User: My target is an ankyrin repeat domain-containing protein from Alphaproteobacteria: MPSEPIQPNERERQRLHAAFLEAVNIGDIAAVRQALGNGAIDINYAEPGTGLTALHIAAGRNAVAVLRLLIGTGSCDLRVKDAQGRTAAAIAVTVARNPVVGRYLADLQHGTGIAAAPQRRRPGEQTDLG

The starting design is a 90-residue minibinder: SAEEDFIKKLEEYKEKHGLSDEFYDSQISKFREYKEISKNFTIEQLEKELKMFQNNLKQLKELGVNPKVLYIAIKYQIKMVKELIEEKKQ

Modelled complex:
Amino acid sequence: MPSEPIQPNERERQRLHAAFLEAVNIGDIAAVRQALGNGAIDINYAEPGTGLTALHIAAGRNAVAVLRLLIGTGSCDLRVKDAQGRTAAAIAVTVARNPVVGRYLADLQHGTGIAAAPQRRRPGEQTDLG
Amino acid sequence: SAEEDFIKKLEEYKEKHGLSDEFYDSQISKFREYKEISKNFTIEQLEKELKMFQNNLKQLKELGVNPKVLYIAIKYQIKMVKELIEEKKQ
Repeated sequence: MPSEPIQPNERERQRLHAAFLEAVNIGDIAAVRQALGNGAIDINYAEPGTGLTALHIAAGRNAVAVLRLLIGTGSCDLRVKDAQGRTAAAIAVTVARNPVVGRYLADLQHGTGIAAAPQRRRPGEQTDLG
Repeated sequence: SAEEDFIKKLEEYKEKHGLSDEFYDSQISKFREYKEISKNFTIEQLEKELKMFQNNLKQLKELGVNPKVLYIAIKYQIKMVKELIEEKKQ
């Protein structure tokens, strides 16, 4: 891994994404919406060191409104694992103790959920989200 | 009891929709394990658990998550925690 200095543009990009992730962390919906409208945000940006994306942070904070905003973009990669190997779905279950959010994210990740309006799931479908 | 009601409802669902025996047994085991752990909780801890489960149930509707087994599990965990709170107040 090279130890080259961070370029000025990369420092600005990191600052922009750090601000975006902090808005997610504190649940500032207006700030999150504004950042996503900017076009310069990579919604799947992972925090250096922790590997946490916006989706991980929203899941761990049990921030359902932010979660729906992020998911609603259609651009979240639900398969991203943080530095501990956890998806956002896993964080929802283990950190936030919210199996409903965990099931929601897992269903979206695997393409088995009908997440828009309340809809009947196929009979016999089983998930072990705990 | 909440456990008896949970088992009855889960069994009805299994018969109607064909849950595997392994999944059915795991749900019963998880409910019983939580019941044993929660018997040692204070009333304050149980009230925090109750609020959490009630919020989870509310979010089930908000997010359009509809696996009936999850609904049944949360519903009867709420009932069980309420029973434990009442027992400890006596």

Where do they meet?

Model: The site comprises the target's helical residues Val64, Arg68, Pro99, Val100, Val101, Arg103 and Tyr104, plus loop residues Arg97 and Asn98. The binder faces it with Glu49, Met52, Gln59, Leu60, Glu62 and Leu63 on helix 3, Val65 and Pro67 in the following loop, and Leu70 on helix 4. All structures and effects on binding here are computed, not measured.

User: The binder's Glu62 makes a backbone hydrogen bond with target Arg68. What is the net effect of changing glutamate 62 to tyrosine?

Model: A net loss in predicted binding. No reliable bound arrangement emerges, so the cause is unclear.

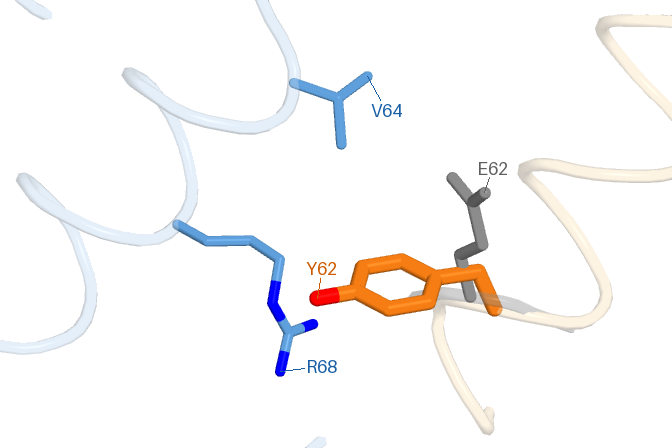
Glutamate 62 to tyrosine, overlaid on the earlier pose, with the old side chain gray, the new one orange, and target Val64 and Arg68 blue. The close-ups each come from a single predicted structure, whose polar contacts are dashed; a bond that most other predictions lack is treated as absent in the text.

User: Lys30, on binder helix 2, has no lasting target contact. If we changed lysine 30 to isoleucine, would binding suffer?

Model: Yes, it is predicted to suffer. The binder's placement becomes uncertain, which the contacts don't explain.

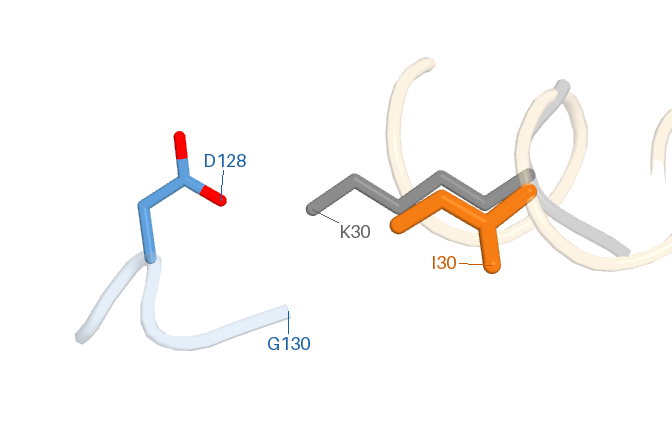
Lysine 30 to isoleucine, overlaid on the earlier pose, with target Asp128 and Gly130.

User: The binder's Leu63 rests against target Arg68, Val101 and Tyr104. I'm curious whether leucine 63 to tyrosine leaves the target bound more firmly.

Model: No, less firmly in the prediction, with no dependable docking. The aromatic ring may be too bulky there.

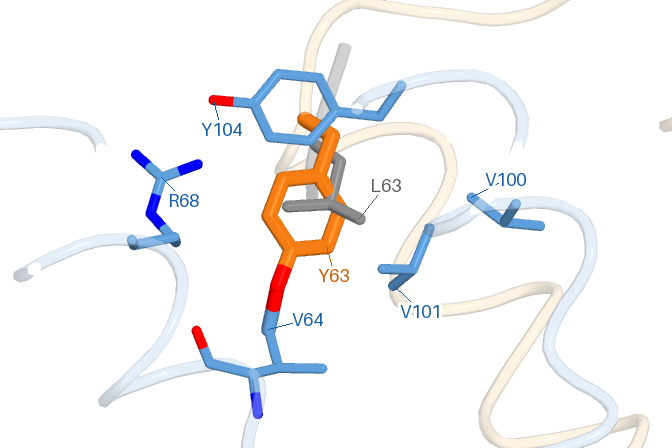
Leucine 63 to tyrosine, with target Val64, Arg68, Val100, Val101 and Tyr104.

User: The binder's Glu49 forms a salt bridge with target Arg97, and its Leu60 touches target Val100. Tell me if glutamate 49 to glutamine plus leucine 60 to phenylalanine compromises binding.

Model: Yes, computed binding is compromised, and the complex is poorly defined. Neutral glutamine cannot form a salt bridge, which may matter, but the two substitutions can't be judged separately.

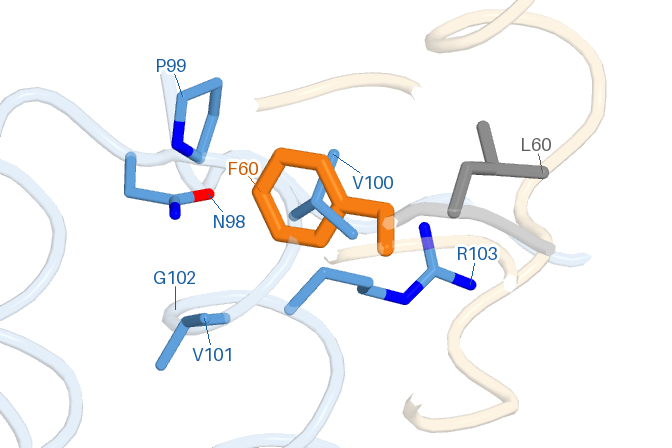
Leucine 60 to phenylalanine, overlaid on the earlier pose, with target Asn98 through Arg103.

User: Phe23, on binder helix 2, has no stable target contact, while Leu60 meets target Val100. Does phenylalanine 23 to alanine with leucine 60 to tyrosine make a poorer binder?

Model: No, a better one by prediction, and this becomes the working design. Ala23 makes no stable contact either, and Tyr60 still lies against target Val100. The binder shifts, bringing its Leu70 against target Arg103. That reseating may help, though neither substitution can take sole credit.

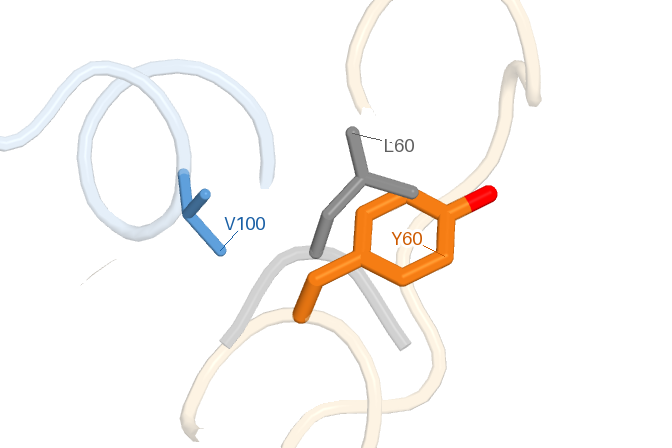
Leucine 60 to tyrosine, with target Val100.

User: The binder's Gln59 touches target Val64 and hydrogen-bonds to Asn98, and its Val65 nestles against target Val100, Arg103 and Tyr104. What is the net effect of glutamine 59 to lysine with valine 65 to alanine?

Model: A large predicted loss, without a trustworthy bound structure. Lysine adds positive charge near an arginine-rich site, and alanine offers less hydrophobic surface. Either could be responsible.

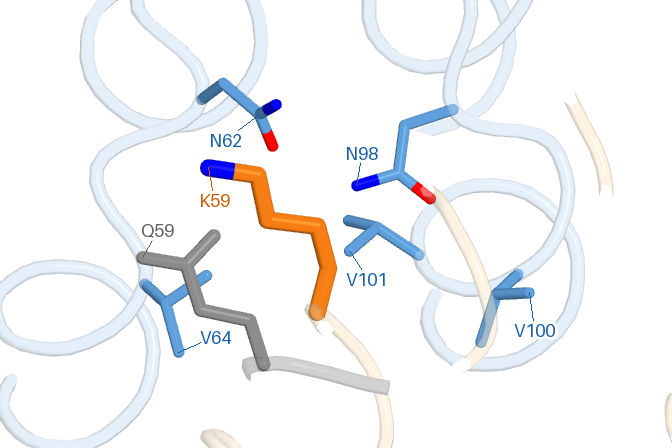
Glutamine 59 to lysine, with target Asn62, Val64, Asn98, Val100 and Val101.

User: The binder's Leu63 still contacts target Arg68, Val101 and Tyr104. Would binding suffer with leucine 63 to valine?

Model: Yes, modelled binding suffers. The binder moves, and Val63 reaches only target Tyr104. Valine is hydrophobic but apparently too short to fill the space.

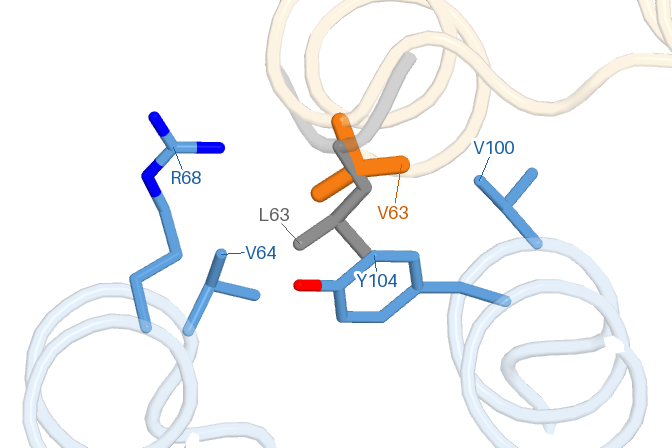
Leucine 63 to valine, overlaid in the new pose, with target Val64, Arg68, Val100 and Tyr104.

User: Pro67, in the binder's loop, leans on target Arg103. Does proline 67 to aspartate leave the target held more firmly?

Model: Yes, more firmly in the prediction, so it joins the working design. Asp67 keeps the contact and adds a salt bridge to target Arg103, while the binder shifts and its Leu70 leaves that arginine. The charge pairing probably outweighs the lost packing.

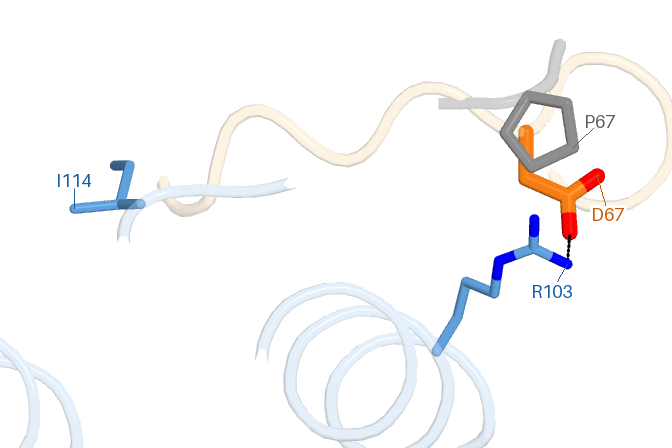
Proline 67 to aspartate, with target Arg103 and Ile114.

User: The binder's Glu62 now only grazes target Val64 and Arg68. Tell me if glutamate 62 to tyrosine compromises binding at this step.

Model: No, predicted binding is about the same. Tyr62 settles against both residues without evident benefit, so the working design keeps glutamate. The same substitution hurt the starting design, suggesting that its effect depends on the surrounding interface.

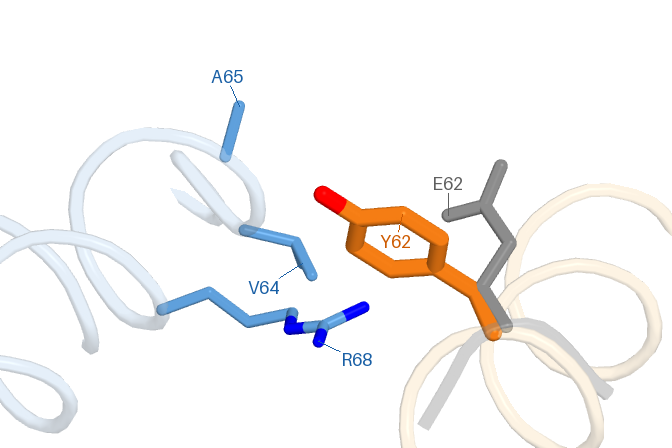
Glutamate 62 to tyrosine, overlaid in the new pose, with target Val64, Ala65 and Arg68.

User: The binder's Leu63 now sits among target Val64, Arg68, Val101 and Tyr104. Is the leucine 63 to tyrosine variant a poorer binder than the working design?

Model: Yes, it is predicted to be far poorer. Tyr63 trades target Arg68 for Pro118 as the binder moves. The binder's Glu62 gains a salt bridge to target Arg68, but its Gln59 loses target Val64. With both larger and smaller replacements faring worse, this spot seems fitted to leucine.

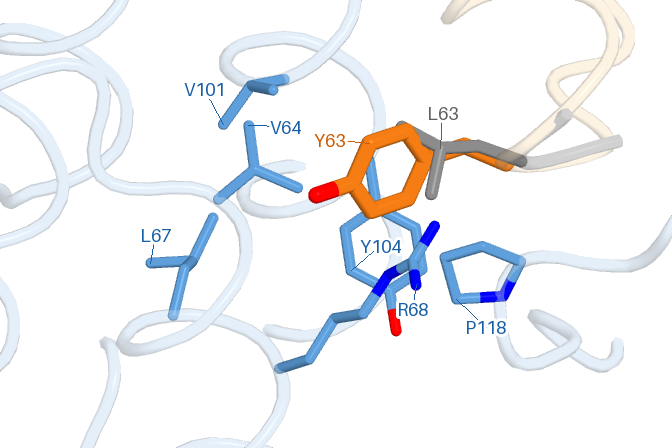
Leucine 63 to tyrosine, overlaid in the new pose, with target Val64, Arg68, Val101, Tyr104 and Pro118.

User: The binder's Glu49 pairs with target Arg97, and its Gln59 meets target Val64 and Asn98. What is the net effect of glutamate 49 to arginine with glutamine 59 to methionine?

Model: A large computed loss, with no reliable placement. Arginine may repel target Arg97, and methionine lacks glutamine's hydrogen-bonding amide, but this step doesn't separate those effects.

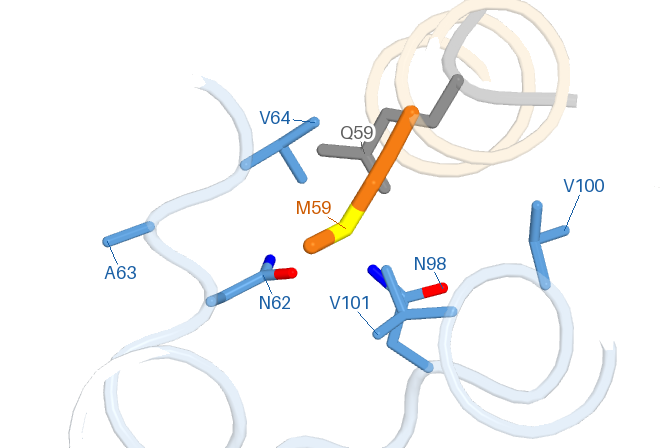
Glutamine 59 to methionine, overlaid on the earlier pose, with target Asn62, Val64, Asn98, Val100 and Val101.

User: With the binder's Gln59 still touching target Val64 and hydrogen-bonding to Asn98, would binding suffer from glutamine 59 to aspartate?

Model: No, it is actually expected to improve, and the working design adopts it. Asp59 keeps the hydrogen bond and touches target Val100 instead of Val64, while the binder's Glu62 gains a salt bridge to target Arg68. A short acidic side chain plausibly suits this positively charged surface.

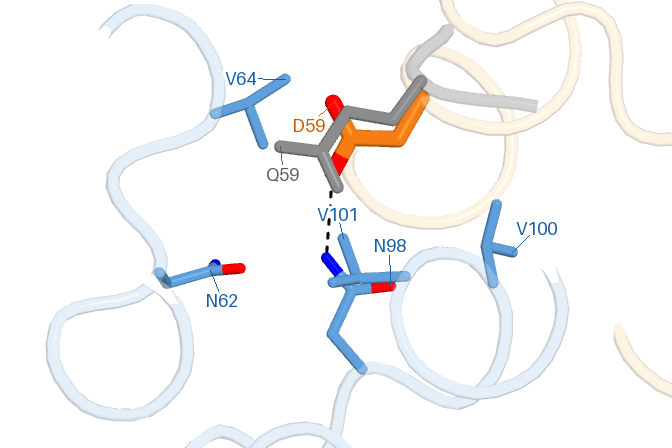
Glutamine 59 to aspartate, with target Asn62, Val64, Asn98, Val100 and Val101.

User: Leu70, on binder helix 4, covers target Pro99 and Val100. I'm curious whether leucine 70 to glutamate gives a firmer hold.

Model: No, the predicted hold is far weaker. The binder shifts, and Glu70 retains only target Pro99. A charged group is probably a poor partner for this nonpolar patch, despite the arginines nearby.

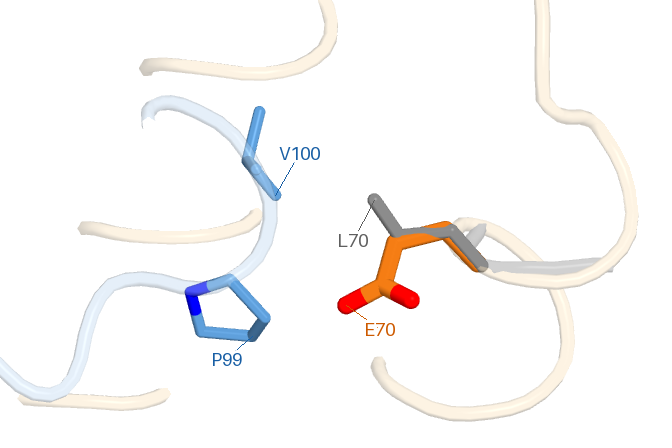
Leucine 70 to glutamate, overlaid in the new pose, with target Pro99 and Val100.

User: Tyr34, on binder helix 2, just brushes target Arg97, the salt-bridge partner of the binder's Glu49. Tell me if tyrosine 34 to threonine with glutamate 49 to tyrosine compromises binding.

Model: Yes, modelled binding is severely compromised. Neither new residue holds a target contact. The binder's Met52 also loses target Arg97, and its Asn56 loses both a hydrogen bond to that arginine's backbone and contact with target Asn98. Removing the salt bridge may loosen this whole stretch, though Thr34 could contribute.

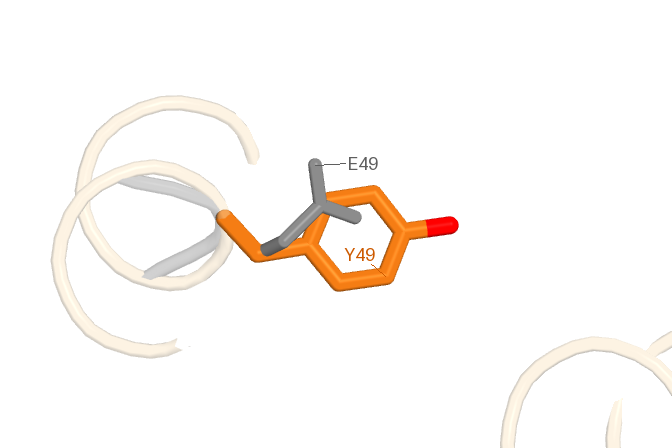
Glutamate 49 to tyrosine, overlaid in the new pose, with no target residue close enough to draw.

User: The binder's Leu70 lies against target Pro99 and Val100. Does leucine 70 to glycine make a poorer binder?

Model: Yes, a far poorer one by prediction. Gly70 makes no lasting contact and the binder shifts, although its Asn56 gains a hydrogen bond to target Asn98. Lost hydrophobic packing is the likely cause, and glycine may also weaken the helix.

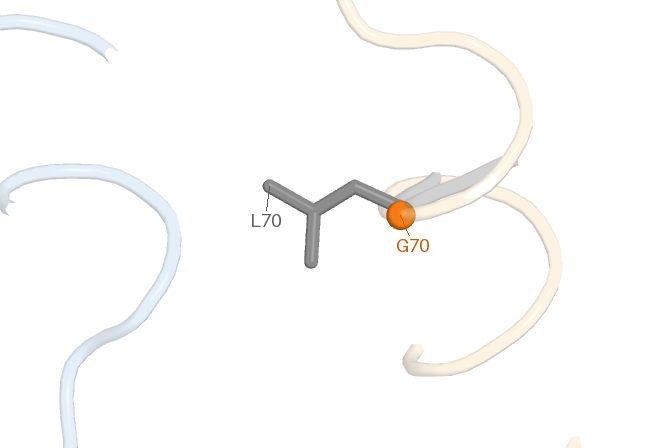
Leucine 70 to glycine, overlaid in the new pose, with no target residue near enough to show.

User: The binder's Asp59 hydrogen-bonds to target Asn98 and, like its neighbor Tyr60, touches target Val100. What is the net effect of aspartate 59 to leucine with tyrosine 60 to histidine?

Model: A net loss in computed binding. His60 stays on target Val100, but Leu59 touches target Val64 and makes no hydrogen bond. The binder's Glu62 also loses its bridge to target Arg68. The missing polar contacts may explain this, though histidine's share is unknown.

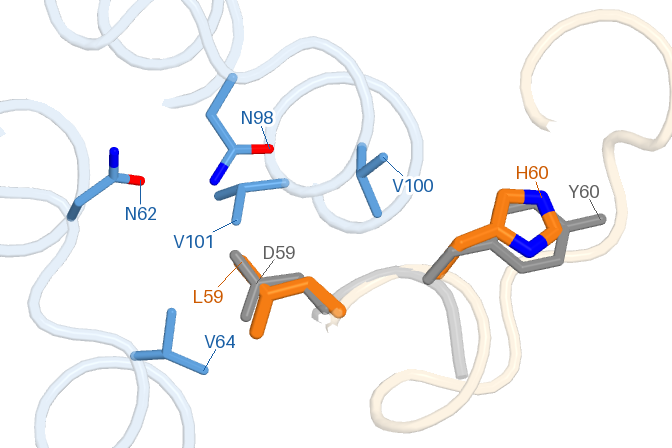
Aspartate 59 to leucine and tyrosine 60 to histidine, with target Asn62, Val64, Asn98, Val100 and Val101.

User: The binder's Glu49 bridges to target Arg97. If we changed only glutamate 49 to arginine, would binding suffer?

Model: Yes, it is predicted to suffer greatly. Arg49 finds no stable partner, the binder moves, and its Met52 and Asn56 lose their hold on target Arg97. This suggests that the acid anchors that end of helix 3, consistent with the losses whenever it is replaced.

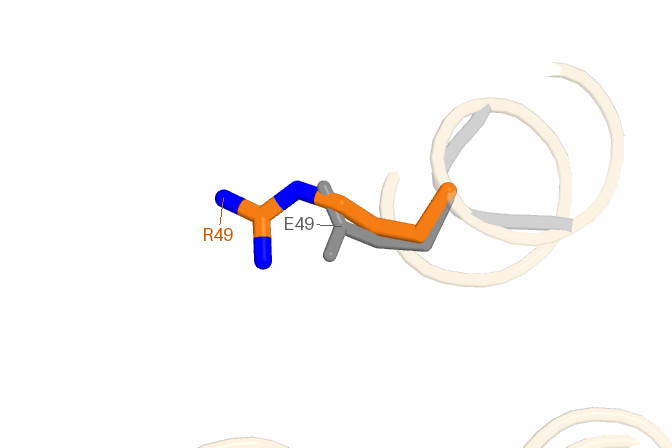
Glutamate 49 to arginine, overlaid in the new pose, with no target residue close enough to draw.

User: Which design comes out best overall?

Model: The best is the working design with this sequence: SAEEDFIKKLEEYKEKHGLSDEAYDSQISKFREYKEISKNFTIEQLEKELKMFQNNLKDYKELGVNDKVLYIAIKYQIKMVKELIEEKKQ

It carries phenylalanine 23 to alanine, glutamine 59 to aspartate, leucine 60 to tyrosine and proline 67 to aspartate. Its predicted binding is far better than the starting design's, and its interface is modelled with confidence.

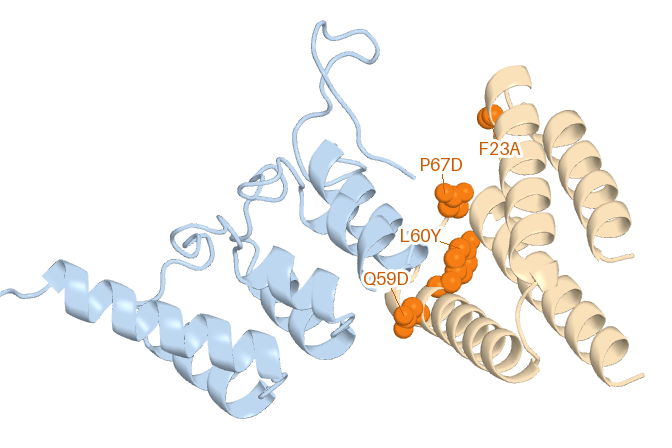
The final complex, with the target pale blue, the binder pale orange, and side chains that differ from the start as orange spheres.

User: What does this target want from a binder?

Model: The predictions favor acidic residues around a closely fitted hydrophobic center. The binder's Glu49, Glu62 and Asp67 pair with target Arg97, Arg68 and Arg103, respectively, with the evidence clearest for positions 49 and 67. A short acid at binder position 59 hydrogen-bonds to target Asn98, and the binder's Met52 and Asn56 support the same target loop.

In the center, they favor leucine at binder position 63, against target Val64, Arg68, Val101 and Tyr104, and leucine at 70, over target Pro99 and Val100. The binder's Val65 and Tyr60 complete the packing around target Val100, although neither position is tested alone.

They disfavor reversing or, probably, removing the charge at binder position 49, putting tyrosine or valine at 63, and placing an acid at 70 or stripping away its side chain. Negative charge appears useful where it meets an arginine or a hydrogen-bond donor, and costly where it displaces the leucine covering a nonpolar patch.